The target is a DUF3870 domain-containing protein from Bacillales: MKTDDTILVTGFAQGPKGTTVYETYKTIGVVLVINTKTGVIEDAQFTVLTDLMDTYISSLVRGYDTKDGIAPLLEKVKKHCLVPSQGAVVQAIRSAWDRYQESRIKV

The starting binder is a nanobody, numbered sequentially along its chain: EVQLVESGGGLVQPGRSLTLSCAASGFTSSIPLMGWYRQAPGKQRELVAAIFTKLTYYADSVKGRFTISRDNAKNSIYLQMNSLRPEDTALYYCAAQDMLTGGEYWGQGTQVTVSS

Backbone model:
Amino acid sequence: MKTDDTILVTGFAQGPKGTTVYETYKTIGVVLVINTKTGVIEDAQFTVLTDLMDTYISSLVRGYDTKDGIAPLLEKVKKHCLVPSQGAVVQAIRSAWDRYQESRIKV
Amino acid sequence: EVQLVESGGGLVQPGRSLTLSCAASGFTSSIPLMGWYRQAPGKQRELVAAIFTKLTYYADSVKGRFTISRDNAKNSIYLQMNSLRPEDTALYYCAAQDMLTGGEYWGQGTQVTVSS
Repeated sequence: MKTDDTILVTGFAQGPKGTTVYETYKTIGVVLVINTKTGVIEDAQFTVLTDLMDTYISSLVRGYDTKDGIAPLLEKVKKHCLVPSQGAVVQAIRSAWDRYQESRIKV
Repeated sequence: EVQLVESGGGLVQPGRSLTLSCAASGFTSSIPLMGWYRQAPGKQRELVAAIFTKLTYYADSVKGRFTISRDNAKNSIYLQMNSLRPEDTALYYCAAQDMLTGGEYWGQGTQVTVSS
């Protein structure tokens, strides 16, 4: 039975320009689908990652219960995603989370 | 320059189907997040469906009745709208977000009217 609202939010990470480390990442985006009644992230997909990386990182994100905020998820990603793009992945998720939090705050 | 052109709107009876099309041009090397919004008179614009690579999204009000799809060869997305109801009456906009820049682009809209 389809009874709950979901929302779609996007987040982006642009590394500090002019640094060697961040020149290889450029930008990374993420699309999150979040169930507003349960607080669970139901779906996620990243840009510019390989299919394997996108599948793996999305599997860490999908199903996360956001009732304790986003920090536990970001720590999980840091522990399990030991790749050069880790920082951009983490920041993209935080960006989408900030957009989600903004959508929940009304006038 | 990015352009989005919608087509397929019209007047239909309740219970019937329509397919909306949106042709995109000007996206050269990125796959955008694309989707459909709708706005009925006196209502806020709402996201109806979206597609980004393998991810699809549907508003609860249309799940099971509407299907979004993408044809990468034609740079187009489609919205198959089945079991249409009067409350689906709205101006439907194609929209895209460049997932590298965050830039947002909108079509001019196509009217869907569901009425006896």

All structures and binding effects here are computed predictions, so experiments might show something different.

In trial 1, it would seem that F52L leaves predicted affinity for the target higher. The binder's Phe52, in CDR2, rests against target Val31, Gln45 and Thr47, while the smaller leucine keeps only Gln45. Elsewhere, binder Leu33 now meets target Val31, and binder Asp60 gains a backbone hydrogen bond with target Asp4. Removing the ring may let neighboring residues settle more comfortably. F52L is carried forward in the running best.

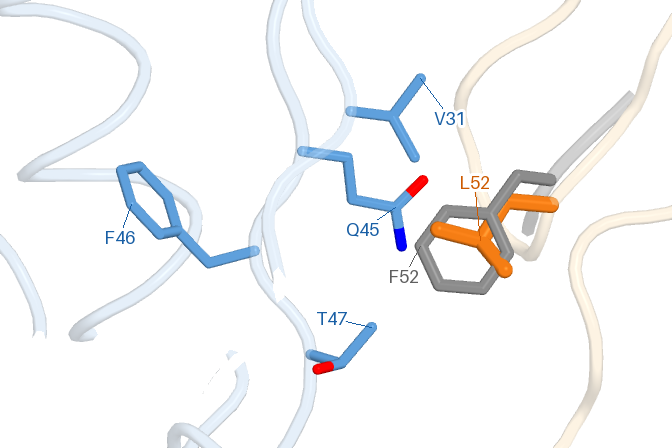
F52L with the old side chain in gray, the new one in orange, and target Val31, Gln45, Phe46 and Thr47 in blue. Here and below, any dashes link polar atoms that lie close in one sampled model; the description keeps to bonds found in a majority of the models.

Introducing L55T in trial 2 is expected to lower binding. Binder Leu55, also in CDR2, lies across target Val31, Val33, Asp43, Ala44 and Gln45, all on strands. Threonine keeps the backbone hydrogen bond to Gln45 and adds a side-chain bond to it, but gives up the packing. Binder Tyr57 also loses a hydrogen bond to target Thr6. The new polar contact probably cannot repay the loss of hydrophobic cover.

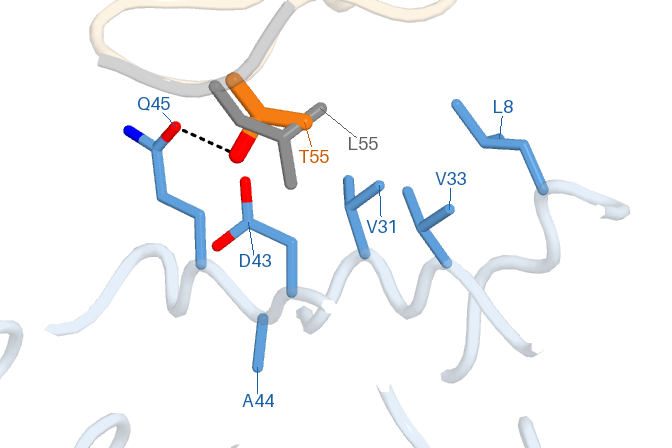
L55T beside target Val31, Val33, Asp43, Ala44 and Gln45.

The affinity prediction for trial 3, L55H, is a steep decline from the running best. Where leucine covers the target's Val31 and Val33, the histidine variant cannot be placed reliably on the target, so there are no new contacts to read. A plausible inference is that a polar, rigid ring suits this aliphatic patch poorly.

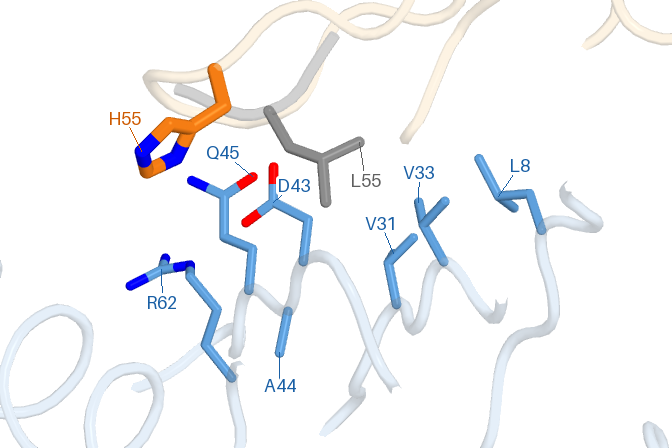
L55H with target Leu8, Val31, Val33, Gln45 and Arg62.

According to the prediction for trial 4, M99L makes the binder worse at holding the target. Met99 in CDR3 fits against target Phe12, Gly29 and Thr47. Leucine retains Phe12 and Thr47 but trades Gly29 for Thr10. Both side chains are hydrophobic, so shape is the likelier issue: flexible, unbranched methionine may follow this surface more closely.

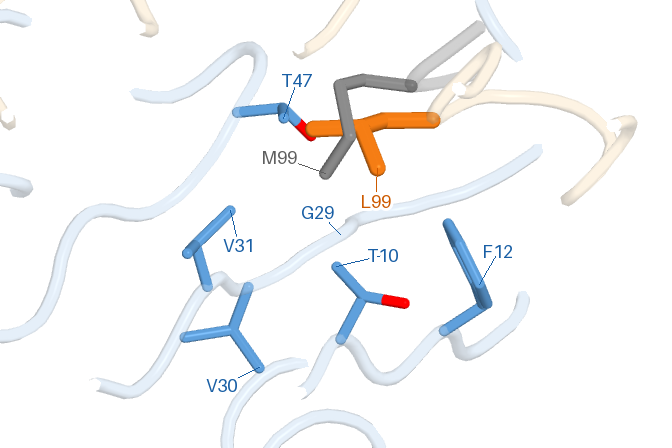
M99L among target Thr10, Phe12, Gly29 and Thr47.

In trial 5, K54Q appears to leave modelled affinity lower. The binder's Lys54, in CDR2, forms salt bridges with target Asp51 and Asp54 and a hydrogen bond with target Thr55. Glutamine preserves only the backbone hydrogen bond to target Gln45. This suggests that the acidic patch rewards a positive charge here, which a neutral amide cannot supply.

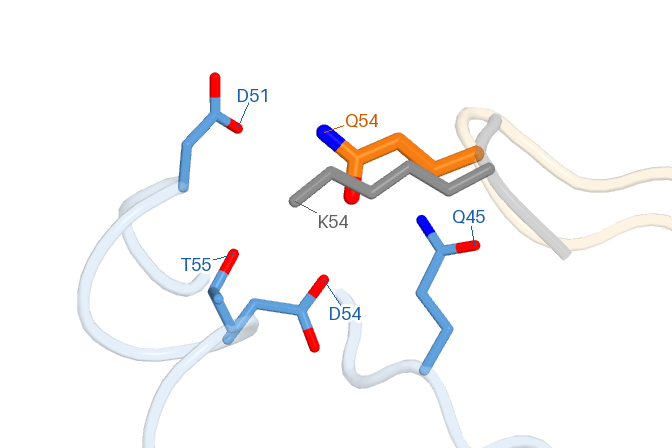
K54Q near target Gln45, Asp51, Asp54 and Thr55.

Trial 6 introduces A59Y, which is predicted to leave binding intact. Ala59 in CDR2 only grazes target Asp4. Tyrosine leans against that loop residue, binder Tyr57 gains a hydrogen bond to it, and binder Glu46 no longer holds a like charge nearby. These changes sound helpful, yet they bring no clear benefit, and the running best keeps alanine.

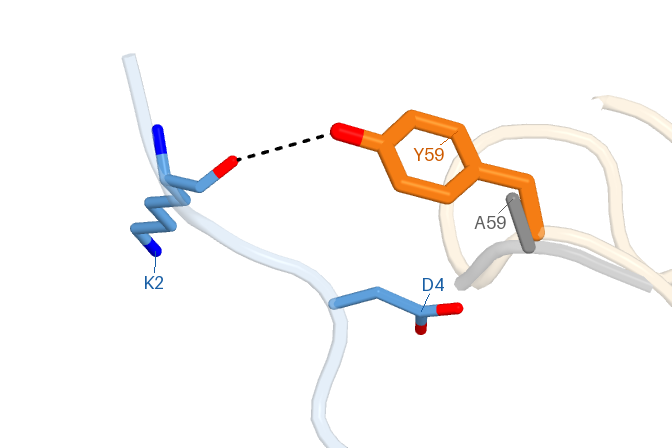
A59Y next to target Lys2 and Asp4.

For trial 7, T53R, the computed verdict on affinity is a large drop from the running best. Thr53 in CDR2 hydrogen bonds to target Gln45. Arginine abandons that bond for the backbone of target Leu49 and salt bridges with target Asp51 and Asp54. Binder Leu52 picks up target Val31, while binder Asp60 loses its backbone bond with target Asp4. The small residue's fit at Gln45 may matter more than the added salt bridges, especially as binder Lys54 already serves those aspartates.

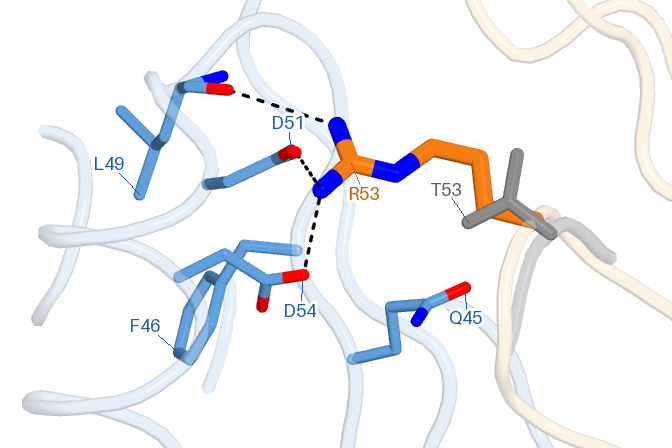
T53R with target Gln45, Leu49, Asp51 and Asp54.

By the prediction for trial 8, Q97M makes the binder no better or worse at holding the target. Gln97 in CDR3 touches target Thr10 and Phe12 and hydrogen bonds to Thr10. Methionine keeps the packing without the bond, and binder Tyr57 loses a hydrogen bond to target Thr6. Filling the space may be this position's main job. Glutamine stays.

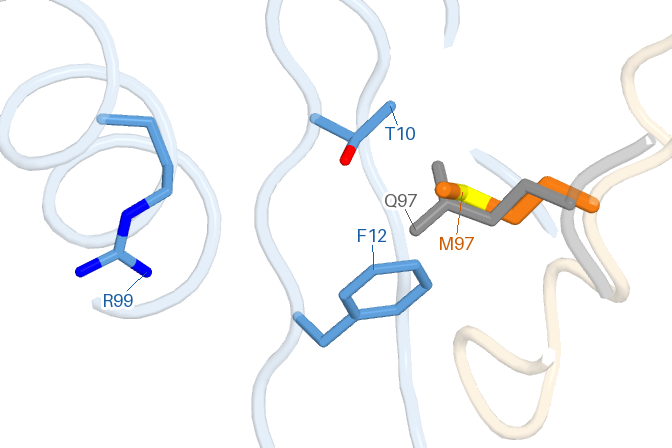
Q97M beside target Thr10, Phe12 and Arg99.

It would seem from trial 9 that M99I leaves predicted affinity lower. Isoleucine keeps methionine's contacts with target Gly29 and Thr47 and adds Thr10, but loses Phe12. Binder Gln97 also comes off Phe12. Binder Leu100 gives up target Tyr25 and its backbone hydrogen bond to target Thr27, resting against Thr27 and Ile28 instead. As with leucine, branching seems a poor fit, and here it may shift the surrounding loop.

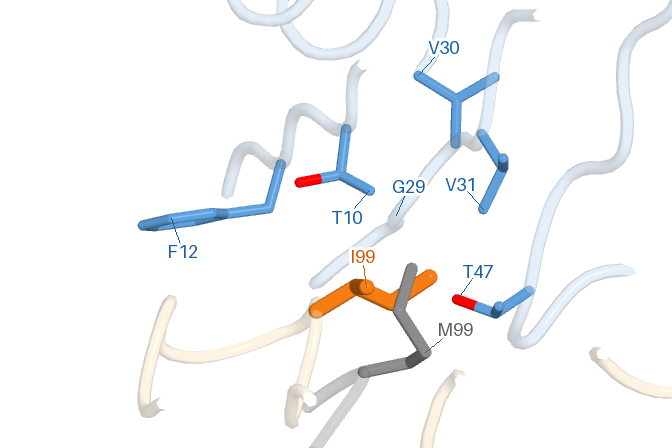
M99I among target Thr10, Phe12, Gly29 and Thr47.

Introducing L52V in trial 10 is expected to weaken binding. Leucine and valine both sit against target Gln45, so the contacts do not explain the difference. Taken with F52L, the result suggests that this CDR2 position prefers an intermediate size, with phenylalanine too bulky and valine too short.

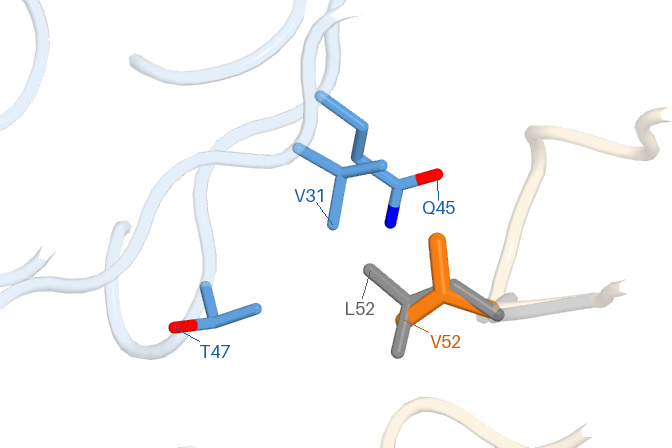
L52V near target Val31, Gln45 and Thr47.

The affinity prediction for trial 11, A59D, shows no real departure from the running best. Unlike alanine, aspartate forms a salt bridge with target Lys2, but it also puts a negative charge near target Asp4. That target residue loses its backbone bond with binder Asp60 and its unfavorable proximity to binder Glu46. The gains and losses may roughly cancel, and the swap is not kept.

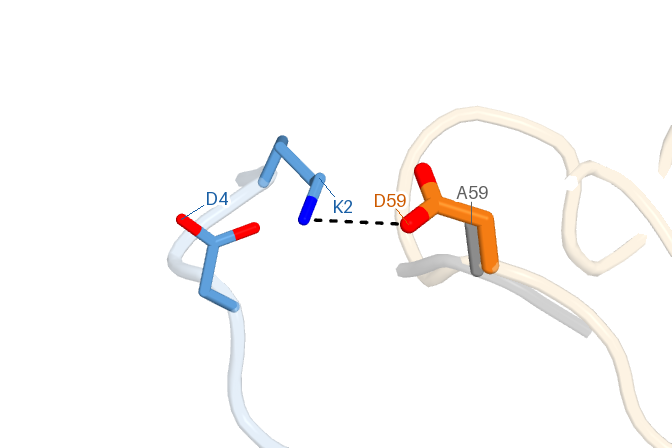
A59D next to target Lys2 and Asp4.

According to the prediction for trial 12, L33H makes the binder much worse at holding the target. Leu33 in CDR1 makes a hydrophobic contact with target Val31. With histidine there, no dependable bound arrangement emerges, so any explanation is tentative. Burying a polar ring against that valine may be costly, much as it seems to be with L55H.

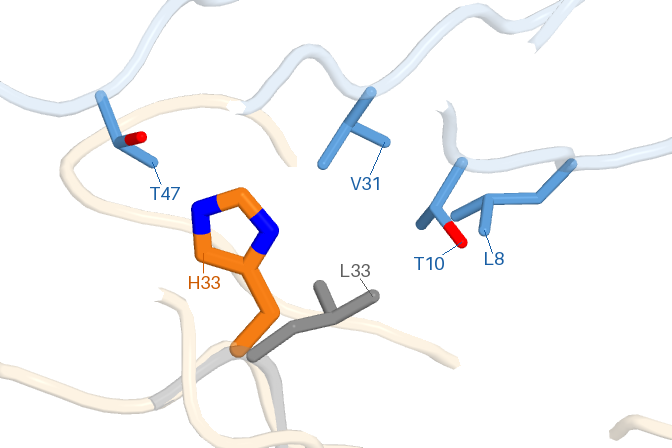
L33H, laid onto the earlier design's pose, with target Leu8, Thr10, Val31 and Thr47.

In trial 13, Y58S seems to leave computed affinity where it was. Neither tyrosine nor serine at this CDR2 position keeps in consistent touch with the target, which probably explains why losing so large a side chain is tolerated. Binder Ser61 gains a backbone hydrogen bond with target Asp4, to no evident advantage. The running best retains tyrosine.

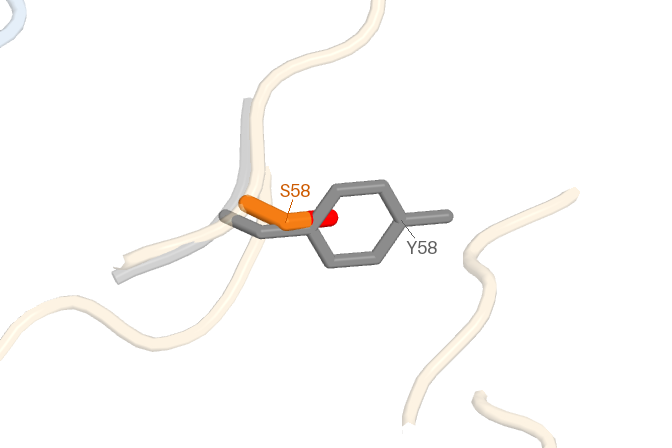
Y58S, with no target residue close enough to be drawn.

Trial 14 brings in L55I, which is predicted to preserve binding. Isoleucine still covers target Val31, Asp43, Ala44 and Gln45 and keeps the backbone bond to Gln45, though it misses Val33. Binder Tyr57 loses a hydrogen bond to target Thr6, and binder Leu100 leaves target Tyr25. Set beside threonine and histidine, this suggests that aliphatic bulk is what counts here. With nothing gained, leucine stays.

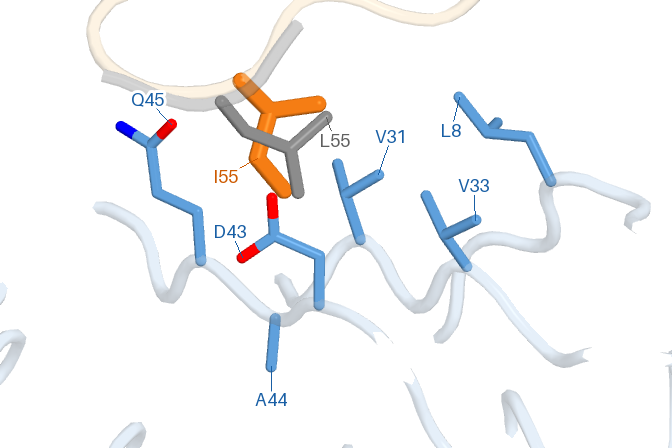
L55I beside target Val31, Val33, Asp43, Ala44 and Gln45.

For trial 15, K54R, the computed verdict on affinity is an improvement over the running best. Lysine engages target Asp51, Asp54 and Thr55, whereas arginine forms salt bridges with target Asp43 and Asp54. It also hydrogen bonds to the target's Ser58 and Ala44 backbone, and lies along Gln45 while keeping the backbone bond there. The broad guanidinium group probably helps by linking strand and helix, enough to outweigh the like charge of nearby target Arg62. K54R joins F52L in the running best.

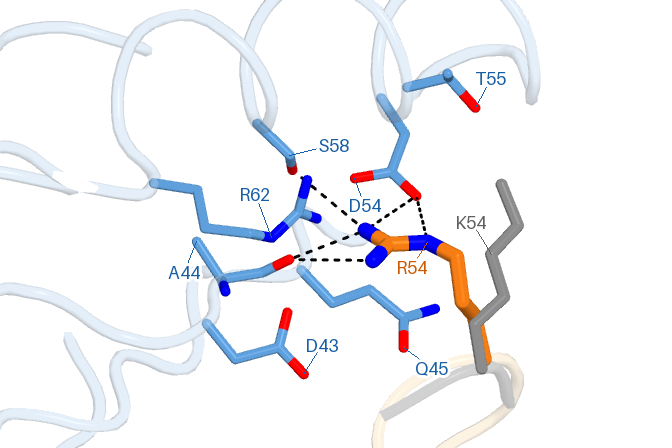
K54R with target Asp43, Ala44, Gln45, Asp54, Ser58 and Arg62.

The prediction for trial 16 is that T53K loosens the binder's hold on the target. Lysine exchanges threonine's hydrogen bond to target Gln45 for a salt bridge with target Asp51. This echoes T53R, though the penalty is smaller and the neighbor is now Arg54. A long cation again seems a poor substitute for the short hydrogen-bonding side chain, so threonine remains.

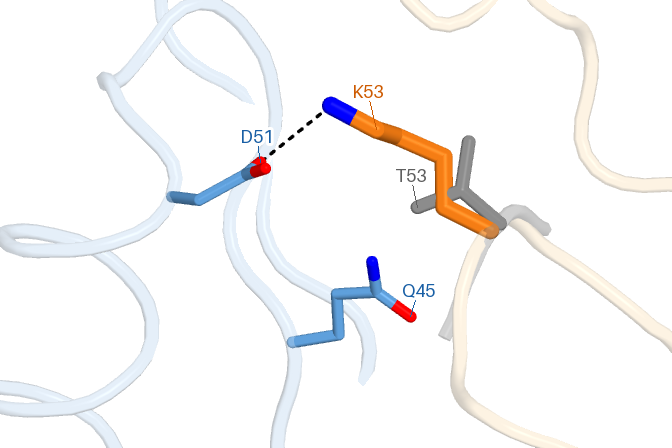
T53K near target Gln45 and Asp51.

In trial 17, it would seem that I31N leaves predicted affinity unchanged. This CDR1 position has no lasting contact with the target as either isoleucine or asparagine, so its polarity probably matters little. Binder Leu55 slips off target Val33 without a clear cost. The swap is not carried forward.

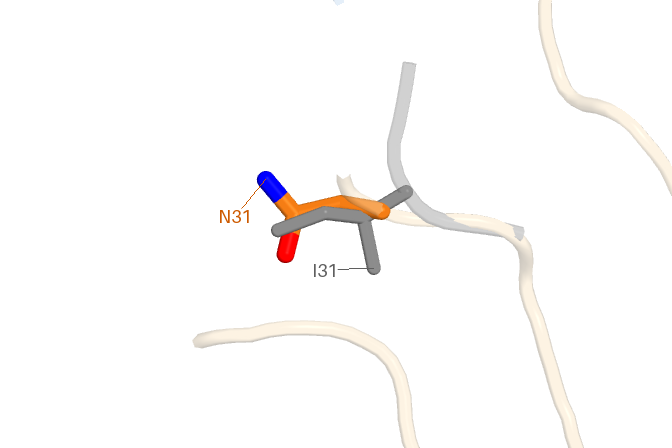
I31N, with no target residue near enough to show.

The best design overall carries F52L/K54R. It is predicted to bind far better than the starting nanobody, with moderate confidence in the modelled interface.

Its sequence is: EVQLVESGGGLVQPGRSLTLSCAASGFTSSIPLMGWYRQAPGKQRELVAAILTRLTYYADSVKGRFTISRDNAKNSIYLQMNSLRPEDTALYYCAAQDMLTGGEYWGQGTQVTVSS

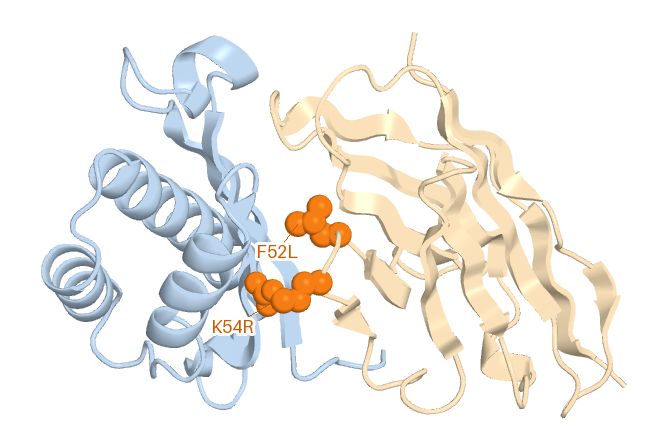
The whole final complex, with the target in pale blue, the binder in pale orange and the F52L/K54R side chains as orange spheres.

For this target, the predictions favor aliphatic side chains over the strand surface around its Val31 and Val33. That means leucine at binder position 33 and leucine or isoleucine at 55, with leucine preferred to phenylalanine or valine at 52. Binder Tyr57 extends this cover to target Thr6 and Leu8, although no swap tests it. In CDR3, unbranched Met99 is favored against target Phe12, Gly29 and Thr47, while position 97 accepts glutamine or methionine.

On the polar side, the modelled interface centers on target Gln45, which binder residues 52 through 55 all contact. The predictions favor a small hydrogen-bonding threonine at 53 and a positive charge at 54, preferably arginine reaching target Asp43 and Asp54. Swaps tried at binder positions 31, 58 and 59 make little difference. The choices to avoid, going by these predictions, are histidine at 33 or 55, threonine at 55, neutral glutamine at 54, branched replacements for Met99, and long cations at 53, even when they form new salt bridges.